Client: What chemical problem does this site on the flagellar protein FlgN pose?

Consultant: Its helices mix hydrophobic side chains with charged and polar ones, so a binder has to cover greasy surface without stranding charges. The effects we discuss, like the structures, come from computation rather than experiment.

Client: The target sequence is: MTHHSTTTPSLETLEDLCTRICRTLDREHSVLRGSNGLVGQGVGDLEEIHEEKSEQIERLETLAKSPEATDEARAHPERAQHLREKIERCKQLQYRNHQVFSRIVAAQRRIITALRSSDDDISIYDRAGRTRDYGIGRLGDRA

The starting minibinder is: MEESEKRLEILKKLPKRYEKALKKAAKGGGKPTIEELEDLENVQFLALKIAFEMIFKLIFNEKQ

This is the structural model for those sequences.
């Protein structure tokens, strides 16, 4: 006798969503490390990934507010633990991607700055020692 | 529910450059700058972090 429960599979849906988020983050990592970097098709791929993440984040927020998910987590500690592990994996992947992105940006800014300087010390300090914002007036801030 | 409203406020206060970058790409009028792409990544990073914090607080009853 098959008996269909009227369960709301909120915890299972959360697990599946986190799995998809991890896959999206892995794809983002591949785009960031690819030969295209932040140019050409790489930018288009990142825009597609951004759209996917925005939809996934909205679903996460909706599911996080589900009282049924809280009840399911208490009733099924093993599944709750699997969800915790998936979320921690997603957080690790997200942080990795963020750091890779920042390093690429920093490296490209150094290349652009070197090319613009091209052995001319175009002096910004001639403006009475004050850096004027040409859009790059933060270059004197060494952190 | 003050936490949820606070999170929405954070998303609304994110830099307008993010919106400009999307409009430029959508119109085909040019590429976003490297800084605009970094702003996009920062917005996504913060939004996903907040969503996970909501899950830990509301479903797992954990405080950050």
């Amino acid at each position: 006798m098959t008996h269909h429960s009227t369960t709301t599979p909120s915890l299972e849906t959360l697990e599946d969503l986190c799995t998809r988020i991890c896959r999206t983050l892995d794809r983002e990592h591949s785009v960031l490390r690819g030969s295209n970097g932040l140019v050409g098709q790489g930018v288009g791929d990142l825009e597609e990934i951004h759209e996917e993440k925005s939809e996934q984040i909205e679903r996460l927020e909706t599911l996080a507010k589900s009282p049924e998910a809280t009840d399911e987590a208490r009733a099924h500690p093993e599944r709750a633990q699997h969800l915790r592990e998936k979320i921690e994996r997603c957080k690790q992947l997200q942080y990795r991607n963020h750091q890779v992105f920042s390093r690429i940006v920093a490296a490209q800014r150094r290349i652009i700055t070197a090319l613009r300087s091209s052995d001319d010390d175009i002096s910004i300090y001639d403006r009475a020692g004050r850096t004027r914002d040409y859009g790059i007036g933060r270059l004197g801030d060494r952190a | 529910m003050e936490e949820s409203e606070k999170r929405l406020e954070i998303l609304k206060k994110l830099p307008k450059r993010y919106e400009k970058a999307l409009k430029k790409a959508a119109k085909g009028g040019g590429k976003p700058t490297i800084e605009e792409l970094e702003d996009l990544e920062n917005v996504q990073f913060l939004a996903l972090k907040i969503a996970f914090e909501m899950i830990f607080k509301l479903i797992f009853n954990e405080k950050q």

What does S4K/L48F/F56Y/F60L do to the binder?

Consultant: S4 has no steady contact. L48 lies against target I57 and Q94, F56 against R84 and I87, and F60 against A80, L83 and R84. Predicted binding is about unchanged, so the start remains the running best. F48 reaches further, to target I21 and L60 among others, and Y56 hydrogen-bonds to E88, but L60 of the binder loses L83. These changes may cancel.

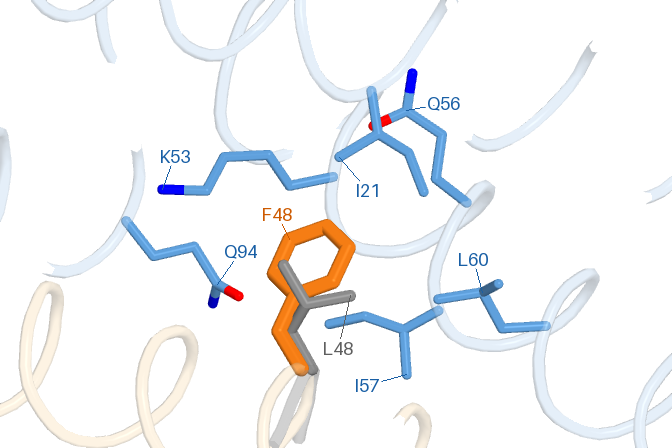
L48F beside target I21, I57, L60 and Q94, with the old side chain gray, the new one orange and target residues blue. These views use one predicted model apiece and draw its polar contacts as dashes; the text follows the consensus of the predictions, so the two can differ.

Client: What about N42T/F45D?

Consultant: N42 grazes target H98, while F45 covers Q94, Y95 and H98. The modelled interaction holds level, and the variant is set aside. D45 loses target Y95 but hydrogen-bonds to H98, perhaps making up for the missing ring.

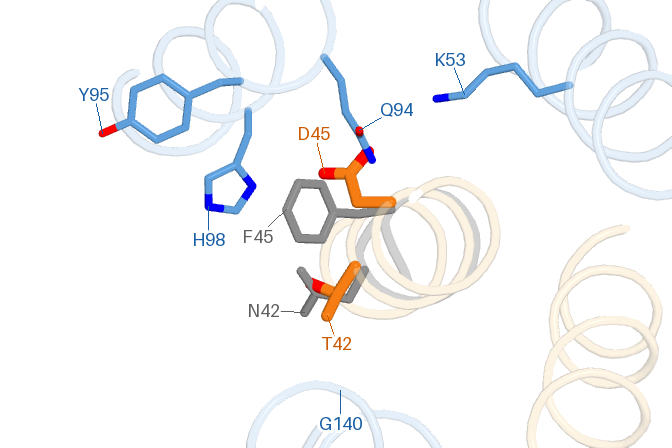
F45D and N42T near target Q94, Y95 and H98.

Client: And G29N/Q44R?

Consultant: G29 sits in a loop without steady target contact. Q44 meets target H50 and K53 and hydrogen-bonds to S54. Predicted binding is stronger, making this the running best. R44 hydrogen-bonds to H50 instead, while N29 stays off the target. The new bond may help, but neither substitution is isolated.

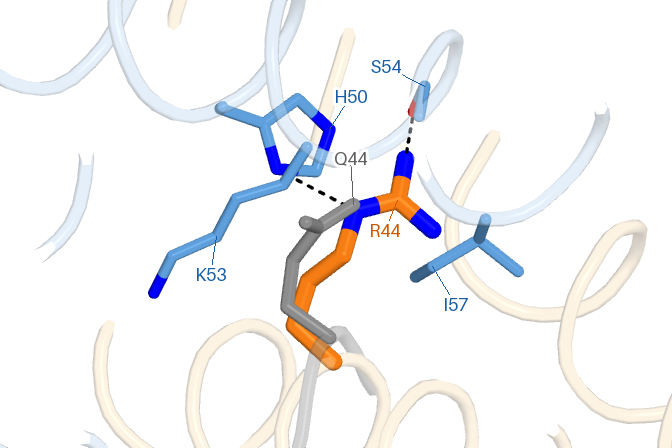
Q44R beside target H50, K53 and S54.

Client: How does E19Y fare on that background?

Consultant: E19, on the binder's second helix, rests against target H50. The result is a predicted loss, so glutamate stays. Y19 contacts target E51 instead, and I infer that a carboxylate suits the histidine's surroundings better than a bulky ring.

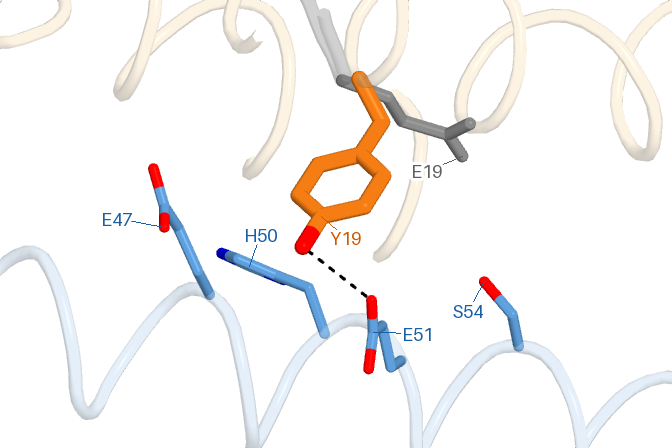
E19Y near target H50 and E51.

Client: What happens with A47F/K49L?

Consultant: A47 only brushes target I57, and K49 does the same with Q94. The pair is predicted to destabilize the complex greatly and is dropped. F47 settles against target I57, L49 skims K91, and binder E38 loses V105. The contacts don't explain so large a loss.

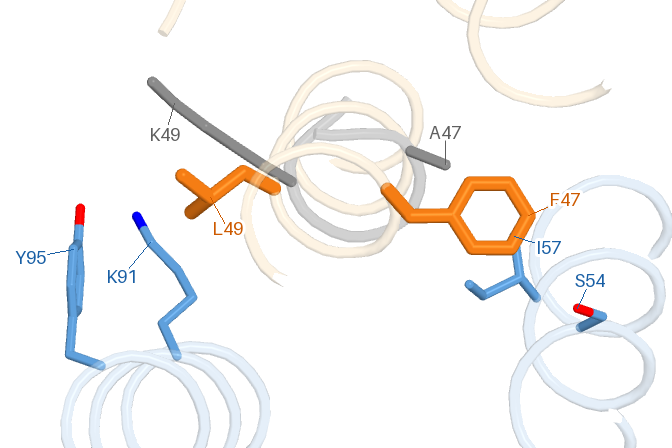
A47F and K49L near target I57 and K91.

Client: And M54V?

Consultant: M54 lies along target E61 and K65. The modelled interaction gets weaker, so methionine is kept. V54 only just reaches target A64, and binder E5 loses its salt bridge to K65. A short, branched side chain probably cannot cover those long target residues.

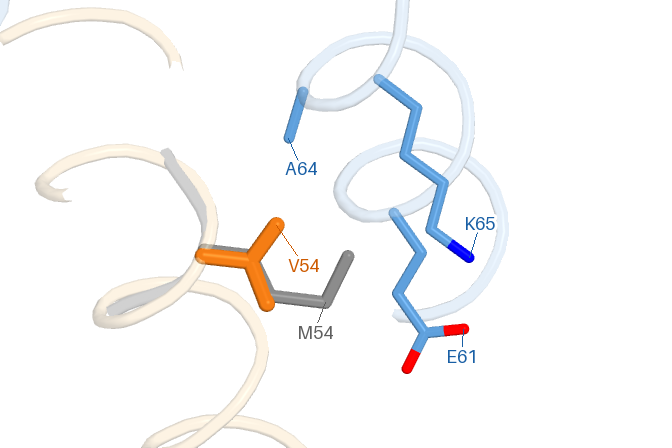
M54V near target E61, A64 and K65.

Client: What does F45Y/A47Q do?

Consultant: F45 covers target Q94, Y95 and H98, and A47 is just within reach of I57. Predicted binding is much the same, and the running best stands. Y45 keeps the same partners, and Q47 leans on target I57. Both positions apparently accept added polarity.

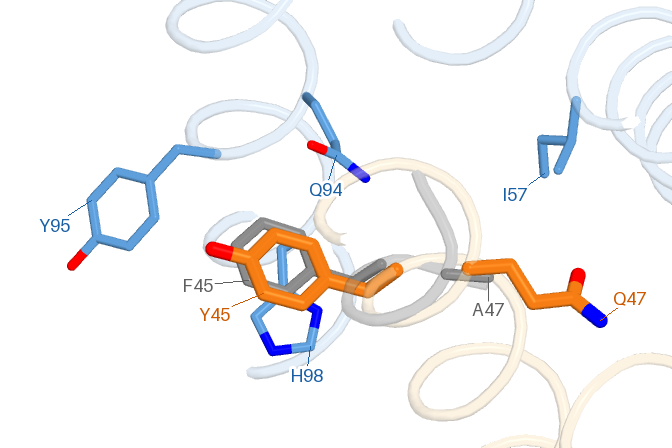
F45Y and A47Q beside target I57, Q94, Y95 and H98.

Client: How about L40V/N42R?

Consultant: L40 touches target H50, and N42 grazes H98. There is no clear predicted change, so neither is adopted. V40 still reaches the histidine and R42 finds no steady partner, suggesting some latitude at both positions.

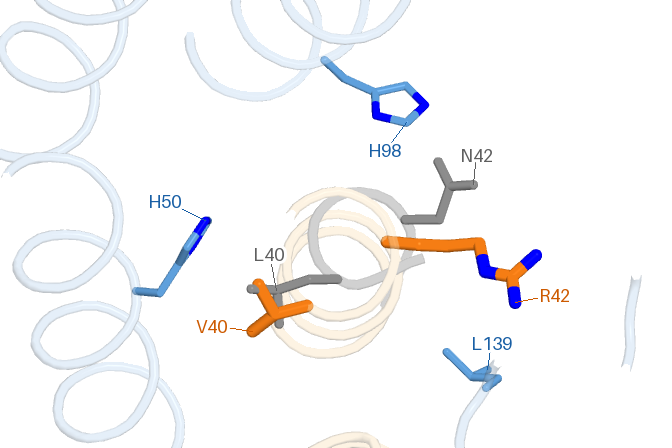
L40V and N42R near target H50 and H98.

Client: And K23Y/F52V?

Consultant: K23 rests on target E47, while F52 sits among L60, I87, C90 and K91. Predicted binding is weaker, and the variant is discarded. Y23 leaves the target, and V52 loses target L60 and C90. An underfilled hydrophobic pocket is plausible, though either substitution could be responsible.

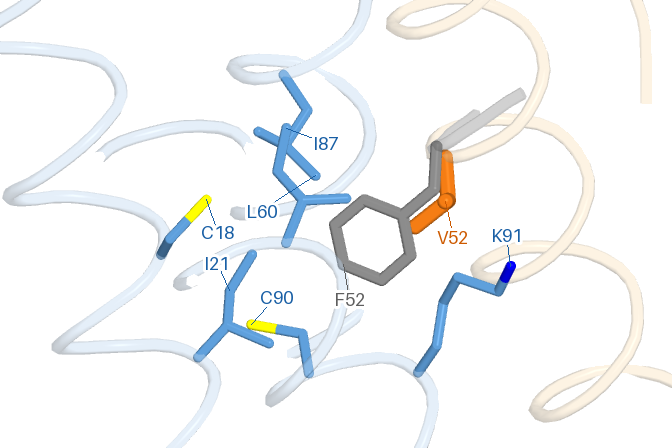
F52V among target L60, I87, C90 and K91.

Client: What comes of L48W?

Consultant: L48 contacts target I57 and Q94. This substitution is predicted to destabilize the complex, so leucine stays. W48 reaches the same residues as F48 does, but binder F45 loses its backbone hydrogen bond to Q94, and binder A51 and M54 lose contacts. The larger ring probably crowds its neighbours.

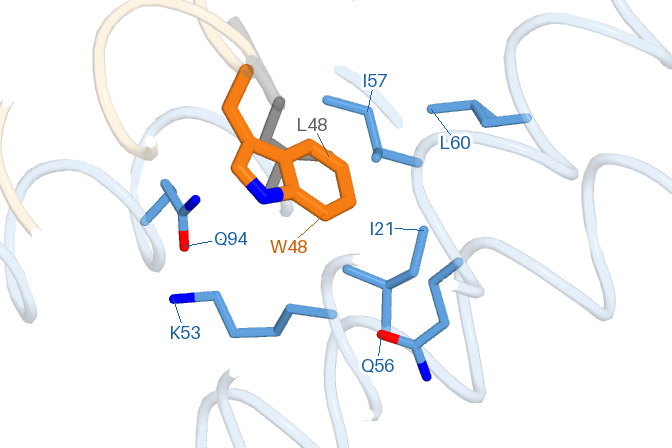
L48W among target I21, K53, I57, L60 and Q94.

Client: What about F45N/I55K?

Consultant: F45 covers target Q94, Y95 and H98, and I55 nestles against L60, A64 and I87. The predicted loss is large, and the pair is rejected. No reliable bound arrangement emerges, so the new contacts are unknown. Since position 45 tolerates aspartate in another variant, I suspect the lysine, which would bring charge into a hydrophobic patch.

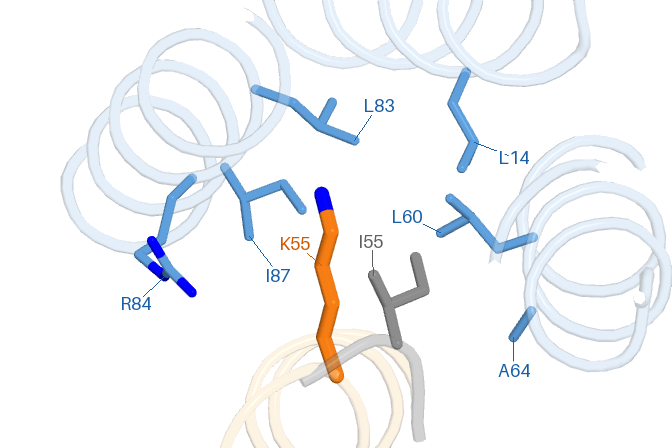
I55K laid onto the earlier design's pose, near target L60, A64 and I87.

Client: And E19Y/F60R?

Consultant: E19 touches target H50, and F60 spans A73, A80, L83 and R84. The modelled interaction gets weaker, leaving the running best in place. Y19 keeps target H50 here, while R60 merely grazes R84, a like charge. That looks unfavorable, but E19Y alone already gives a predicted loss.

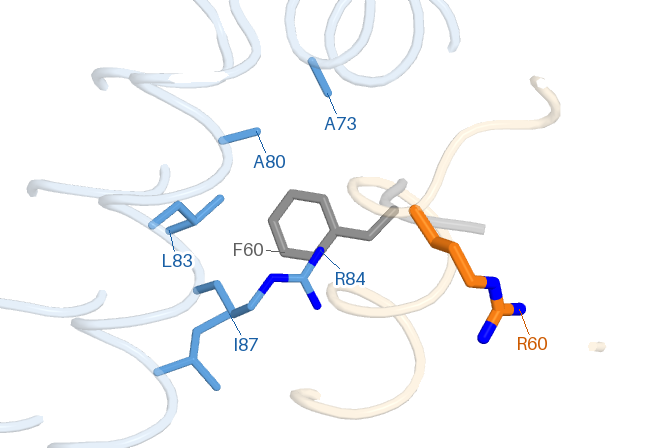
F60R near target A73, A80, L83 and R84.

Client: What does L58R do?

Consultant: L58 lies against target A64 and K65, with a backbone hydrogen bond to T70. It brings a predicted gain and becomes the running best. R58 keeps that bond but gains no partner, while binder Y18 now meets target E47, F52 meets I21, and I55 meets L14. The benefit may be indirect, through a shifted fit.

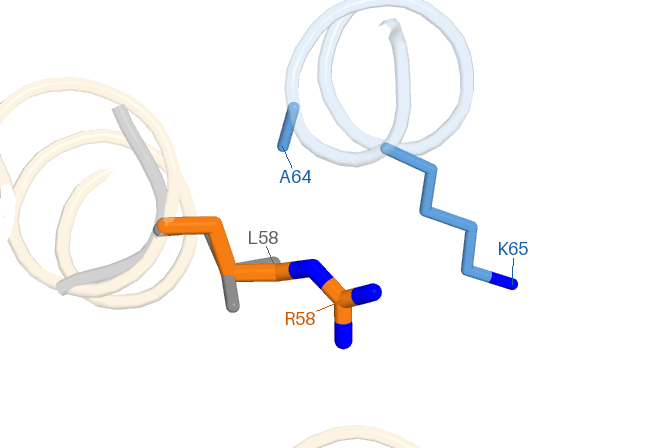
L58R beside target A64 and K65.

Client: Building on that, what about I34L/R44Q/K49S/I55V?

Consultant: I34 contacts target I104, V105 and Q108, and R44 meets H50 and K53. K49 brushes target Q94, and I55 touches L14, L60 and A64. The set is predicted to stabilize the complex and is carried forward. L34 shifts to target Q108 and R109, Q44 hydrogen-bonds to H50, S49 hydrogen-bonds to Q94, and V55 sits against A64 and I87. The serine's bond may contribute, but credit cannot be divided. Arginine at 44 is evidently dispensable here.

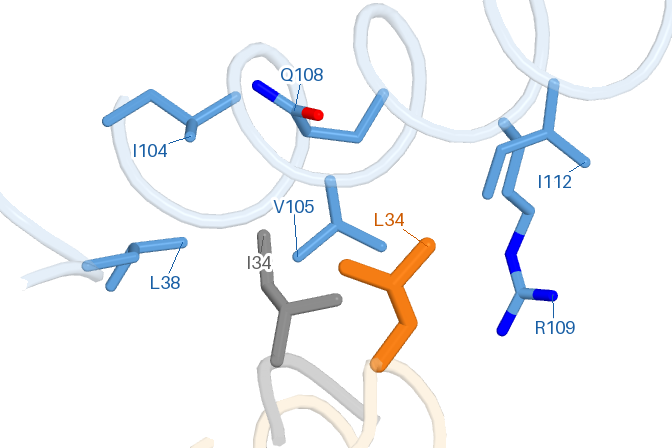
I34L near target I104, V105, Q108 and R109.

Client: And K16L/K31G?

Consultant: Both lysines lie in binder loops without steady target contact. Predicted binding is far weaker, so both stay. Neither replacement touches the target, and the contacts offer no explanation. Altered loop shape or overall charge might matter.

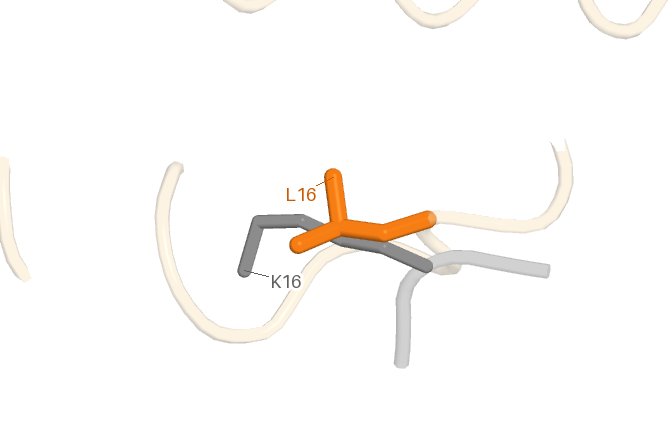
K16L, with no target residue close enough to be drawn.

Client: How does K23R/F60L fare?

Consultant: K23 rests on target E47, and F60 spans A73, A80, L83 and R84. The modelled interaction gets much weaker, and the pair is dropped. R23 forms salt bridges with target E47 and E51, but binder L60 loses A73, and binder Y18 and A25 lose H50 and V43. The second helix may be displaced. F60L also appears in a neutral variant, so I cannot blame it alone.

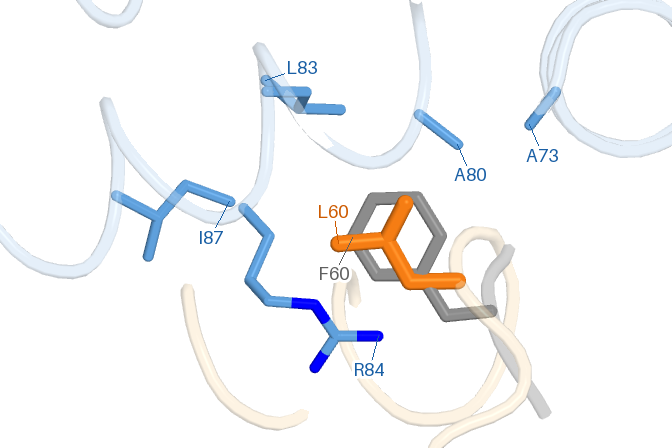
F60L beside target A73, A80, L83 and R84.

Client: What happens with E19L?

Consultant: In the running best, E19 hydrogen-bonds to target H50. A large predicted loss follows, so glutamate remains. L19 touches target E47, H50 and E51 but cannot make that bond, and binder K12 loses its salt bridge to E58. As with tyrosine, losing the carboxylate seems costly.

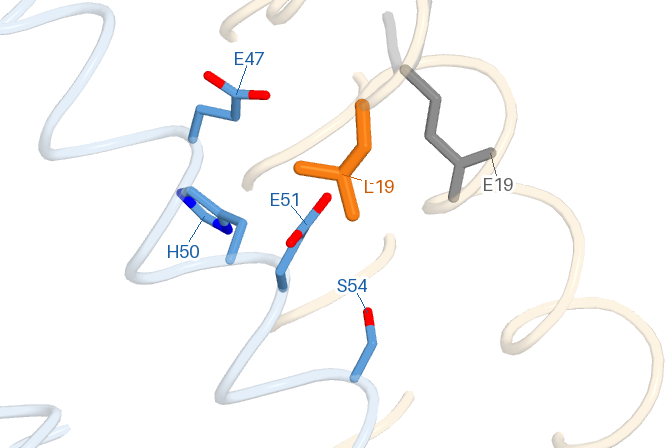
E19L near target E47, H50 and E51.

Client: Which design is best overall?

Consultant: The one carrying G29N/I34L/K49S/I55V/L58R, with position 44 back at glutamine. Its predicted binding is far stronger than the start's, and its modelled interface is confident.

Its sequence is: MEESEKRLEILKKLPKRYEKALKKAAKGNGKPTLEELEDLENVQFLALSIAFEMVFKRIFNEKQ

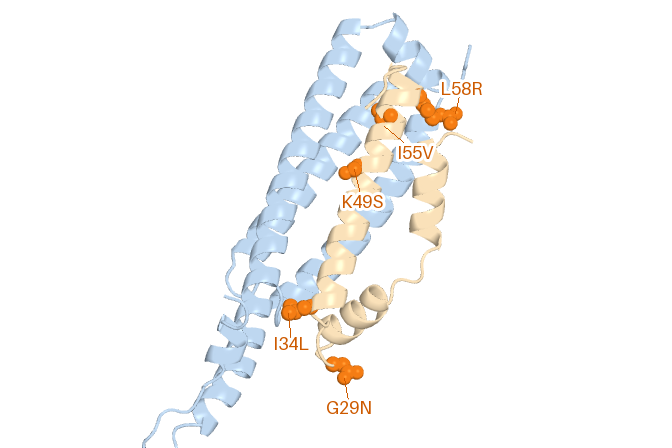
The final complex, with the target pale blue, the binder pale orange and side chains that differ from the start as orange spheres.

Client: So what does this target want from a binder?

Consultant: The predictions favor a well-fitted hydrophobic face on the binder's third helix: leucine at 48 against target I57, phenylalanine at 52 near I21, I87 and C90, a compact nonpolar residue at 55, and phenylalanine at 60 over A80 and L83. Alongside, they favor long side chains at 54 and 58, glutamate at 19 for target H50, and hydrogen-bonding residues at 44 and 49 for H50 and Q94. Binder positions 40, 42 and 45 look more permissive.

They disfavor tryptophan at 48, valine at 54, and leucine or tyrosine at 19. Less certainly, since the evidence comes from combined substitutions, they argue against shrinking 52, putting charge at 55 or 60, and replacing the loop lysines at 16 and 31.